Tuning a nanobody against a bacterial carrier domain

The starting design is a 126-residue nanobody that sits with all three CDR loops against a largely helical patch of its target, a carrier domain-containing protein from Planctomycetota. Every structure and binding change here comes from computation, not measurement.

Target sequence: MSNQVIDASTILSWLQNRISQELGCTVDEVDFDQPLDLLGLDSVSLLWIAGELAEWLKIEITTSMVFEDTSLPVLSQKTYALYVASNSAT

Starting nanobody: QVQLVESGGGLVQAGGSLRLSCAVSGRTPGSQALGWFRQAPGKEREFVATIITIFGFPLYADSVKGRFTISRDTAKNMVFLQMNSLKIEDTALYYCAVLTRPTSNLSQQEGYAVYWGQGTQVTVSS

The two are predicted to dock like this:
Amino acid sequence: MSNQVIDASTILSWLQNRISQELGCTVDEVDFDQPLDLLGLDSVSLLWIAGELAEWLKIEITTSMVFEDTSLPVLSQKTYALYVASNSAT
Amino acid sequence: QVQLVESGGGLVQAGGSLRLSCAVSGRTPGSQALGWFRQAPGKEREFVATIITIFGFPLYADSVKGRFTISRDTAKNMVFLQMNSLKIEDTALYYCAVLTRPTSNLSQQEGYAVYWGQGTQVTVSS
């Protein structure tokens, strides 16, 4: 049985794990509440990961969603809202 | 398979402009980047510009910032390089490429290129 219920928490967990893999560390070693630009990733890596997220959820993510004074919890909630809207459009 | 065909090269005086085009055909995976590289005679091929496909986000070599603009037309599967304020040192064979992943480490960009065009010659005269 697949546990593929997608909500903001699932998206946050996916992002935390993916970013930890990119940084070469464990999820516990990163303070994910700080702004995205302070996590130790360059902007190209962040956009690439955001592109993977967009492909998974079948949504459009903008550069402003990634770069405008945001954090992983905020990004998770924004992308979840887009995911819900895309499923309700028919 | 992917094919790339560059066009728009030619001879231009220093200070002039050219616009390069690259038509991309065949299957392109998602979350890719398209880019331009150049090789002057007797030199290593170098990165010029790339655009992250899904975002339309450009990245430029420092030597071309402010003078060159990369853009894409998603509907026509094309990428463009507008070259303004051309200098003699811009003389090179310009290649279009598909990258599996772009990098902010500009010296490493070529290592991610997987499909290449044949190149189009740009010659800048004084």
């Amino acid at each position: 049985m697949s546990n593929q219920v997608i909500d903001a928490s699932t998206i946050l967990s996916w992002l935390q794990n993916r970013i930890s893999q990119e940084l070469g560390c464990t999820v516990d070693e990163v303070d994910f509440d700080q702004p995205l630009d302070l996590l130790g990733l360059d902007s190209v890596s962040l956009l690439w990961i955001a592109g993977e997220l967009a492909e998974w959820l079948k949504i459009e993510i903008t550069t402003s969603m990634v770069f405008e004074d945001t954090s992983l919890p905020v990004l998770s909630q924004k992308t979840y809202a887009l995911y819900v809207a895309s499923n309700s459009a028919t | 398979q992917v094919q790339l065909v560059e066009s728009g090269g030619g001879l231009v005086q220093a200070g002039g402009s050219l616009r390069l085009s690259c038509a991309v055909s065949g299957r392109t995976p998602g979350s890719q980047a398209l880019g331009w590289f150049r090789q002057a005679p007797g030199k290593e091929r170098e990165f010029v510009a790339t655009i992250i496909t899904i975002f339309g986000f450009p990245l430029y070599a420092d030597s071309v910032k402010g003078r060159f603009t990369i853009s894409r037309d998603t509907a026509k599967n094309m990428v463009f390089l507008q070259m303004n304020s051309l200098k003699i040192e811009d003389t090179a064979l310009y290649y279009c490429a598909v990258l599996t992943r772009p990098t902010s480490n500009l010296s490493q960009q070529e290592g991610y290129a997987v499909y290449w065009g044949q190149g189009t010659q740009v010659t800048v005269s004084s």

Numbering is sequential along each chain, with no antibody scheme. The nanobody's CDR1 rests on target Trp48, CDR2 covers target Leu47 and a neighbouring loop, and CDR3 reaches target Glu22, Asp42, Val44, Ser45 and Trp48. Each mutant is built on, and compared with, the baseline, meaning the best design so far. All substitutions are in the nanobody.

Do Ser31Ile and Phe55Leu together leave affinity intact? Prediction: no, it drops. Ser31 in CDR1 lies against target Trp48, while Phe55 in CDR2 spans target Leu47, Ala50, Gly51, Ile61, Thr62 and Thr63. The mutant has no reliable binding pose. Leucine may cover that patch less well, but either substitution could be responsible.

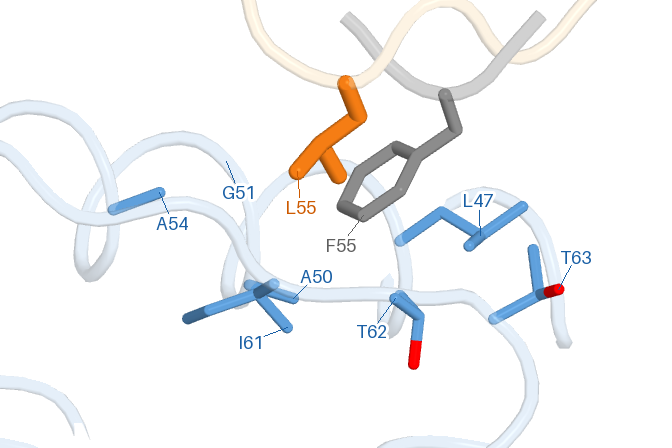
Phe55Leu near target Leu47, Ala50 and Ile61, with the old side chain gray, the new one orange and target residues blue. The close-ups each come from a single predicted structure, whose polar contacts are dashed; the discussion ignores those that don't recur across predictions.

Is Arg101Lys with Thr103Trp, both in CDR3, stronger, weaker or unchanged? Prediction: weaker. Arg101 forms a salt bridge with target Glu22, hydrogen-bonds to Ser45 and leans on Trp48, despite the like charge of target Arg18 nearby. Thr103 only grazes target Val44. Lysine keeps the charge without arginine's flat, branched tip, and tryptophan adds bulk. With no dependable pose, their effects cannot be separated.

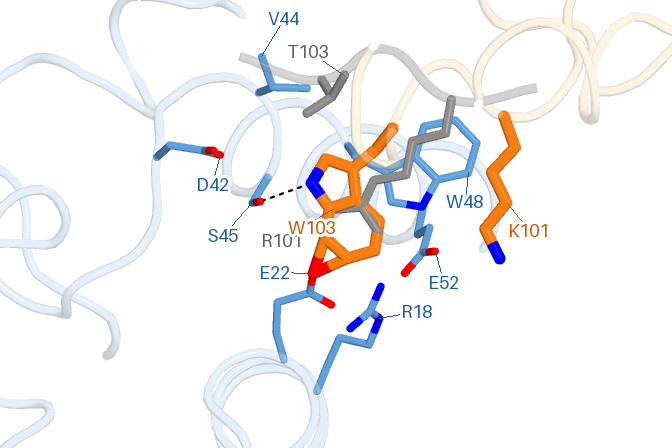
Arg101Lys and Thr103Trp with target Glu22, Val44, Ser45 and Trp48.

Does Leu59Asn in CDR2 bind more or less tightly than the baseline? Prediction: less tightly. Leu59 has no consistent target contact here and the mutant cannot be placed with confidence, so the contacts do not explain the loss.

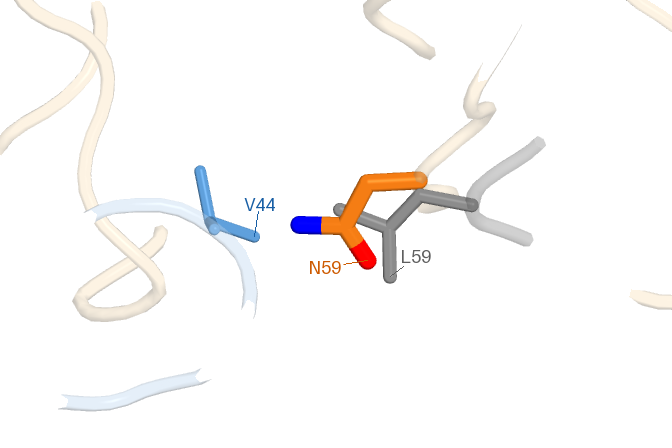
Leu59Asn beside target Val44.

Does affinity survive Arg101Ser? Prediction: no, it falls, and the pose becomes uncertain. Serine is uncharged and short, so it probably cannot replace arginine's links to target Glu22, Ser45 and Trp48.

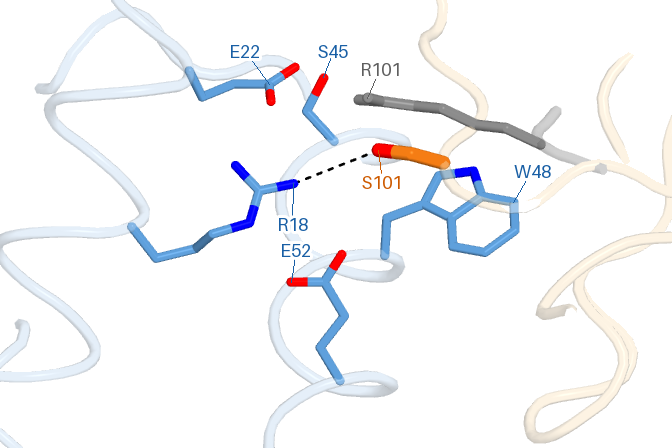
Arg101Ser with target Arg18, Glu22, Ser45 and Trp48.

Where does Phe55Ala belong: stronger, weaker or no change? Prediction: weaker. No convincing pose emerges. A methyl group likely leaves bare much of the surface the ring covers, from target Leu47 across to Thr63.

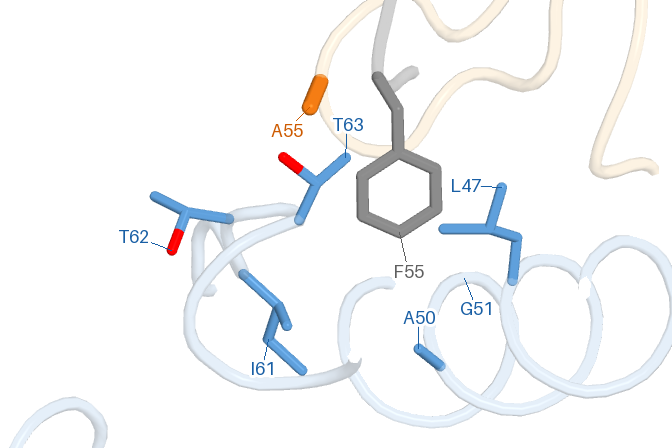
Phe55Ala with target Leu47, Ala50, Gly51 and Ile61 to Thr63.

Is Ser104Val in CDR3 a stronger or weaker binder than the baseline? Prediction: weaker. Ser104 hydrogen-bonds to target Asp42. Valine has no hydroxyl to offer that carboxylate, a plausible reason why the mutant lacks a settled pose.

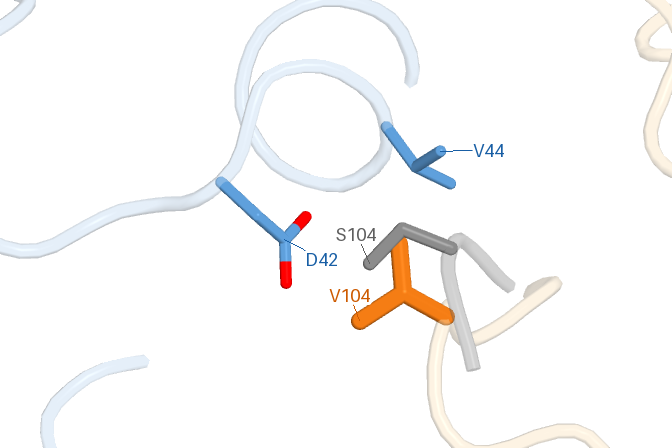
Ser104Val near target Asp42 and Val44.

Does Phe57Ala in CDR2 preserve affinity? Prediction: no, it declines. Phe57 rests against target Leu47, and removing the ring presumably gives up that hydrophobic contact, though the mutant's placement is too uncertain to show it.

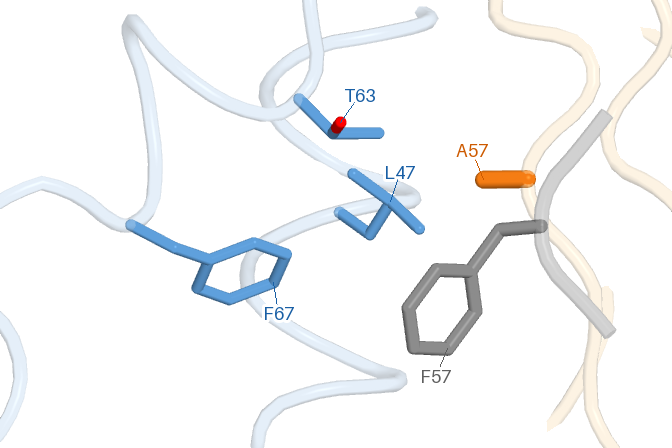
Phe57Ala with target Leu47, Thr63 and Phe67.

How does Ser31Thr with Thr53Asn sort: stronger, weaker or the same? Prediction: weaker, without a trustworthy pose. Ser31 touches target Trp48, whereas Thr53 in CDR2 has no regular partner. Threonine, like isoleucine earlier, branches close to the backbone and might fit poorly at 31, but neither is tested alone.

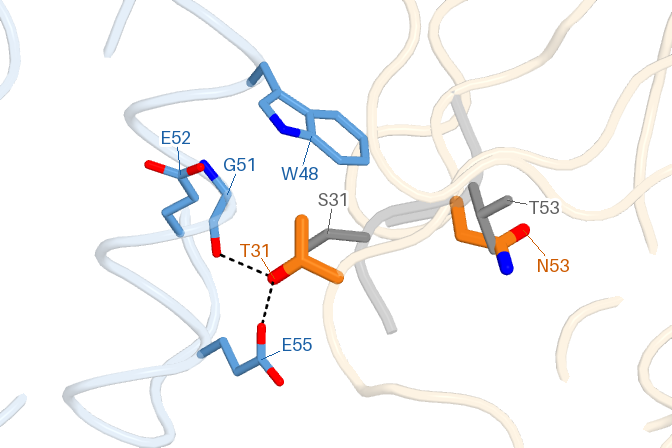
Ser31Thr and Thr53Asn with target Trp48, Gly51, Glu52 and Glu55.

Does Pro102Phe in CDR3 strengthen or weaken binding? Prediction: it weakens it. Pro102 nestles against target Val44 and Trp48, while the mutant finds no clear seat. Proline's compact ring may both fit this spot and hold the loop in shape.

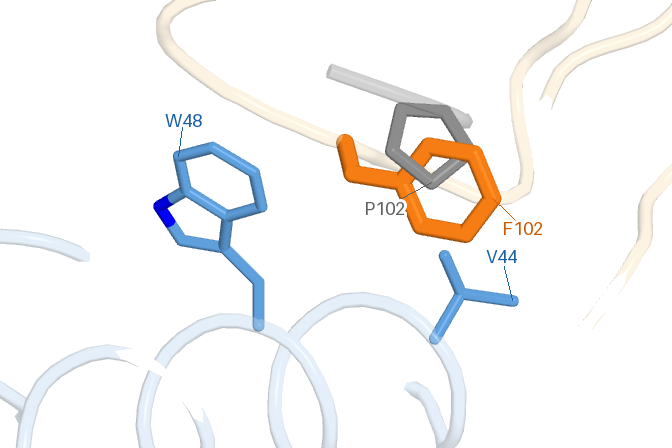
Pro102Phe beside target Val44 and Trp48.

Does Ser31Asn leave affinity as it is? Prediction: no, it rises sharply. Asn31 keeps serine's contact with target Trp48, adds Gly51, and hydrogen-bonds through its backbone to target Glu55. The nanobody's Ile52 also shifts from target Leu47 to Trp48. A somewhat longer polar side chain seems to seat CDR1 better along the helix. This mutant becomes the baseline.

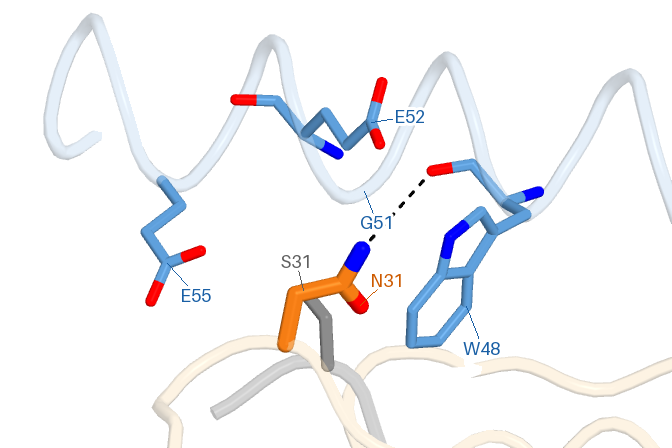
Ser31Asn with target Trp48, Gly51, Glu52 and Glu55.

Which bin takes Leu59Gln: stronger, weaker or no change? Prediction: stronger. In this baseline Leu59 touches target Val44, and glutamine does too. Nearby, the nanobody's Ile52 regains target Leu47 and Phe57 picks up Val44, so the benefit may be indirect. Glutamine reaches farther than the asparagine tried earlier, although that mutant also lacks Asn31. Gln59 is carried forward.

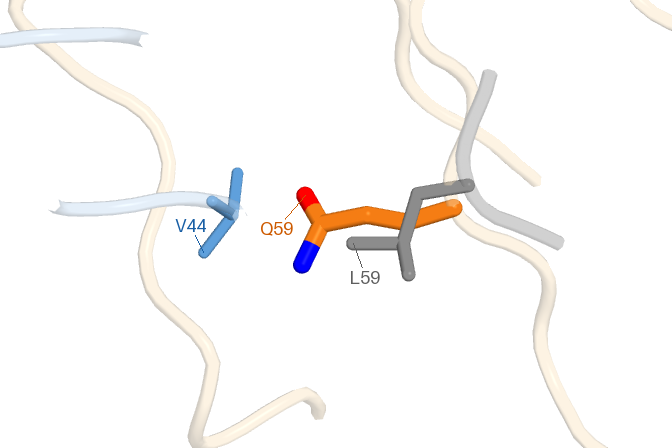
Leu59Gln beside target Val44.

Is Ala33Tyr in CDR1, paired with Ser104Val, stronger or weaker than the baseline? Prediction: much weaker. Tyr33 keeps alanine's contact with target Trp48 and adds Val44, but Val104 loses the hydrogen bond to target Asp42 and only brushes it. The nanobody's Arg101 also lets go of target Ser45 and Trp48. Tyrosine may crowd CDR3, yet Ser104Val is already unfavorable alone, so its share is unclear.

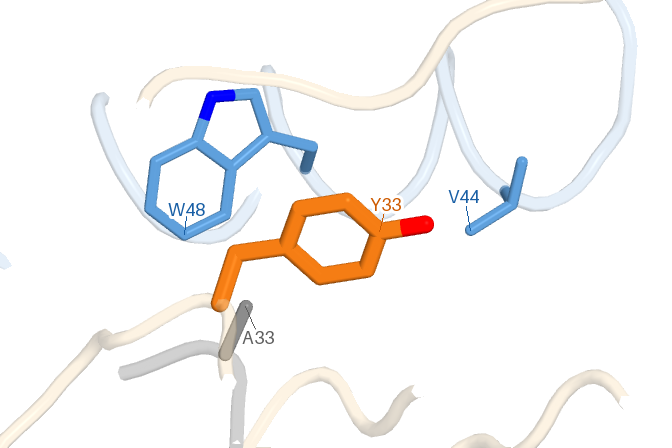
Ala33Tyr with target Val44 and Trp48.

Does affinity hold with Ile54Tyr in CDR2? Prediction: yes, it stays about the same. Isoleucine skims target Gly51, whereas tyrosine meets target Ala54 and hydrogen-bonds to the backbone of target Ile59 and Ile61. Meanwhile, the nanobody's Phe55 loses target Gly51. The gains may be offset by that loss or by the cost of shedding water. The baseline keeps Ile54.

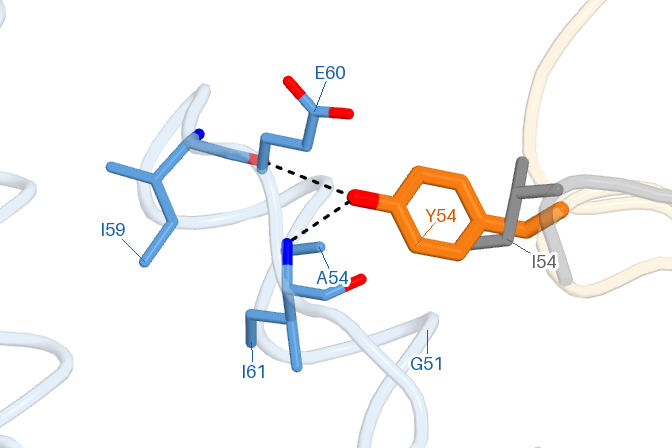
Ile54Tyr with target Gly51, Ala54, Ile59 and Ile61.

Is Gly30Tyr with Leu106Pro stronger, weaker or unchanged? Prediction: stronger. In CDR1, Gly30 hardly reaches target Glu55, but Tyr30 lies across target Ala54 and Glu55 and takes over the backbone hydrogen bond to Glu55 from Asn31. Asn31 now bonds to the backbone of target Trp48. Position 106 in CDR3 makes no lasting target contact either way. Tyrosine offers the visible explanation, but proline could help by stiffening its loop. Both join the baseline.

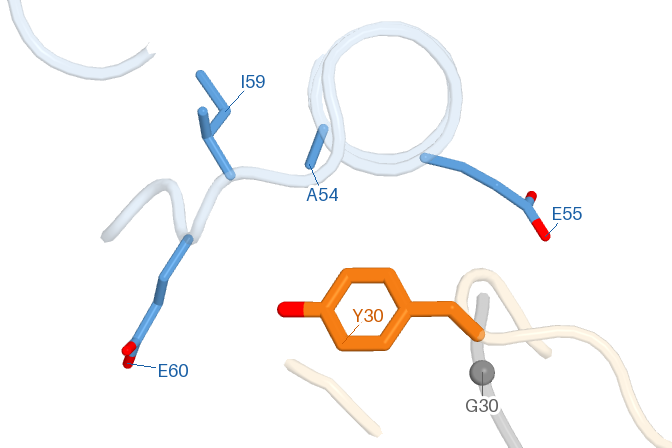
Gly30Tyr with target Ala54, Glu55, Ile59 and Glu60.

Does Pro102Leu bind more or less strongly than the baseline? Prediction: far less strongly. Leucine still touches target Val44 and Trp48, but the nanobody's Ala33 loses Trp48, and Arg101 loses both Ser45 and Trp48. Taken with the phenylalanine result, this suggests proline positions its neighbours in a way larger hydrophobic residues cannot.

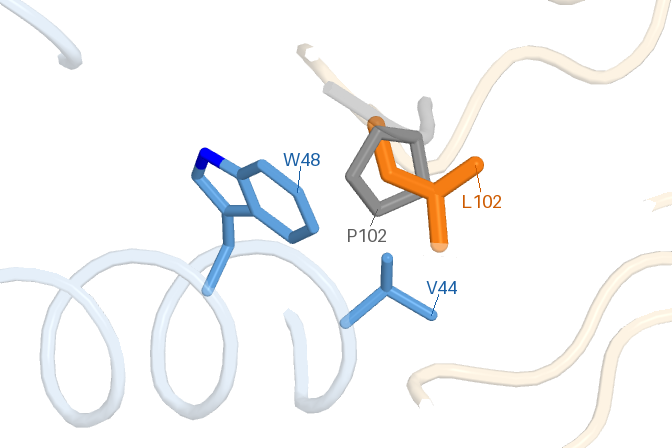
Pro102Leu beside target Val44 and Trp48.

Do Asn31Ser and Ile52Leu together maintain affinity? Prediction: no, it falls steeply, and no credible pose remains. Asn31 hydrogen-bonds to the backbone of target Trp48 and touches Gly51 and Glu55, while Ile52 in CDR2 bridges target Leu47 and Trp48. Undoing the earlier gain at 31 is a likely contributor, though leucine's different branching may matter too.

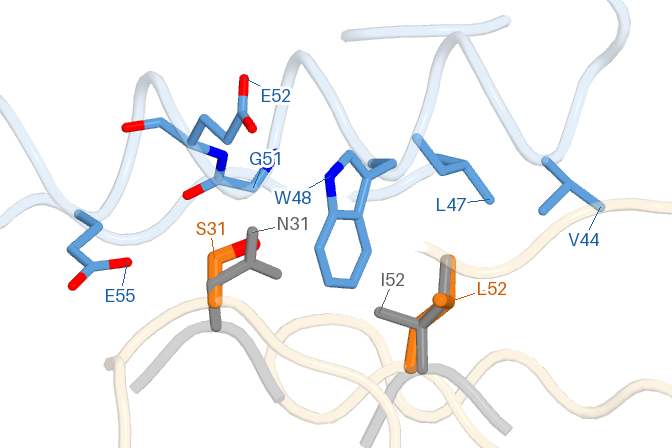
Asn31Ser and Ile52Leu with target Leu47, Trp48, Gly51 and Glu55.

Does Phe55Trp count as stronger, weaker or no change? Prediction: weaker. Tryptophan retains most of phenylalanine's contacts and adds a hydrogen bond to the backbone of target Leu47. However, it loses target Gly51, and the nanobody's Ile52 comes off Leu47. Since alanine also does worse, the site appears suited to a ring of phenylalanine's size.

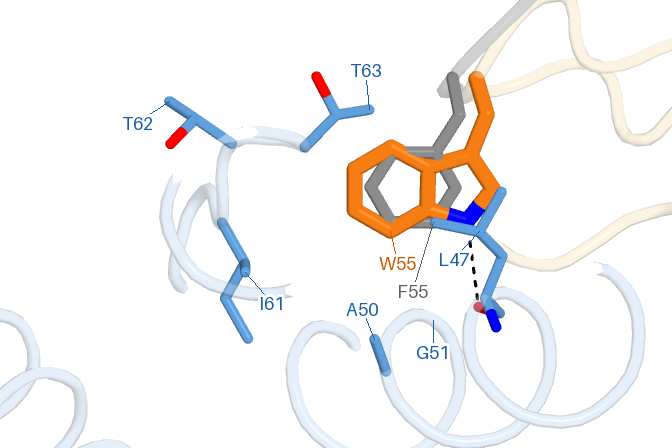
Phe55Trp with target Leu47, Ala50, Gly51 and Ile61 to Thr63.

The best design overall carries Gly30Tyr, Ser31Asn, Leu59Gln and Leu106Pro. It is predicted to bind far better than the start, with a confidently modelled interface.

Final nanobody: QVQLVESGGGLVQAGGSLRLSCAVSGRTPYNQALGWFRQAPGKEREFVATIITIFGFPQYADSVKGRFTISRDTAKNMVFLQMNSLKIEDTALYYCAVLTRPTSNPSQQEGYAVYWGQGTQVTVSS

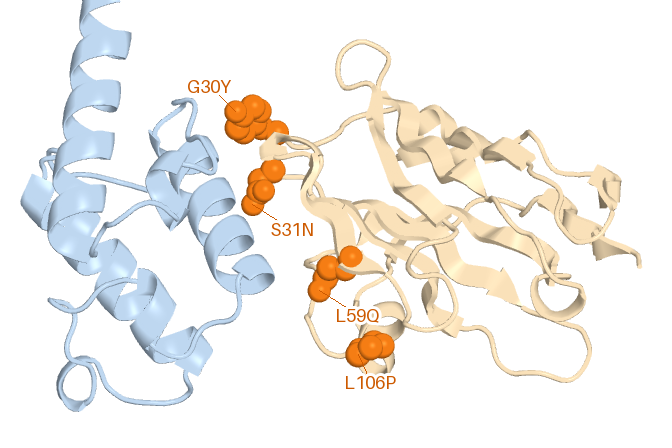
The final complex, target pale blue and nanobody pale orange, with side chains that differ from the start as orange spheres.

The predictions favor a binder that closely covers the target's Val44, Leu47 and Trp48 and makes polar contacts around them. In CDR1, that means asparagine at 31, the largest single-substitution gain, against the target helix. Tyrosine at 30 extends the contact to target Ala54 and Glu55, although it is tested only alongside Pro106. In CDR2, they favor phenylalanines at 55 and 57, with Ile52 alongside over target Leu47, and glutamine at 59 beside target Val44. In CDR3, they favor arginine at 101 for target Glu22 and Ser45, proline at 102, and serine's hydroxyl at 104 for target Asp42.

They argue against stripping away either phenylalanine ring, enlarging 55 or 102, and removing the polar groups at 101 or 104. Bulk at 33 is suspect, though not isolated. An extra hydrogen bond is not enough by itself: at 54 and 55, new bonds come with lost packing nearby and bring no predicted gain.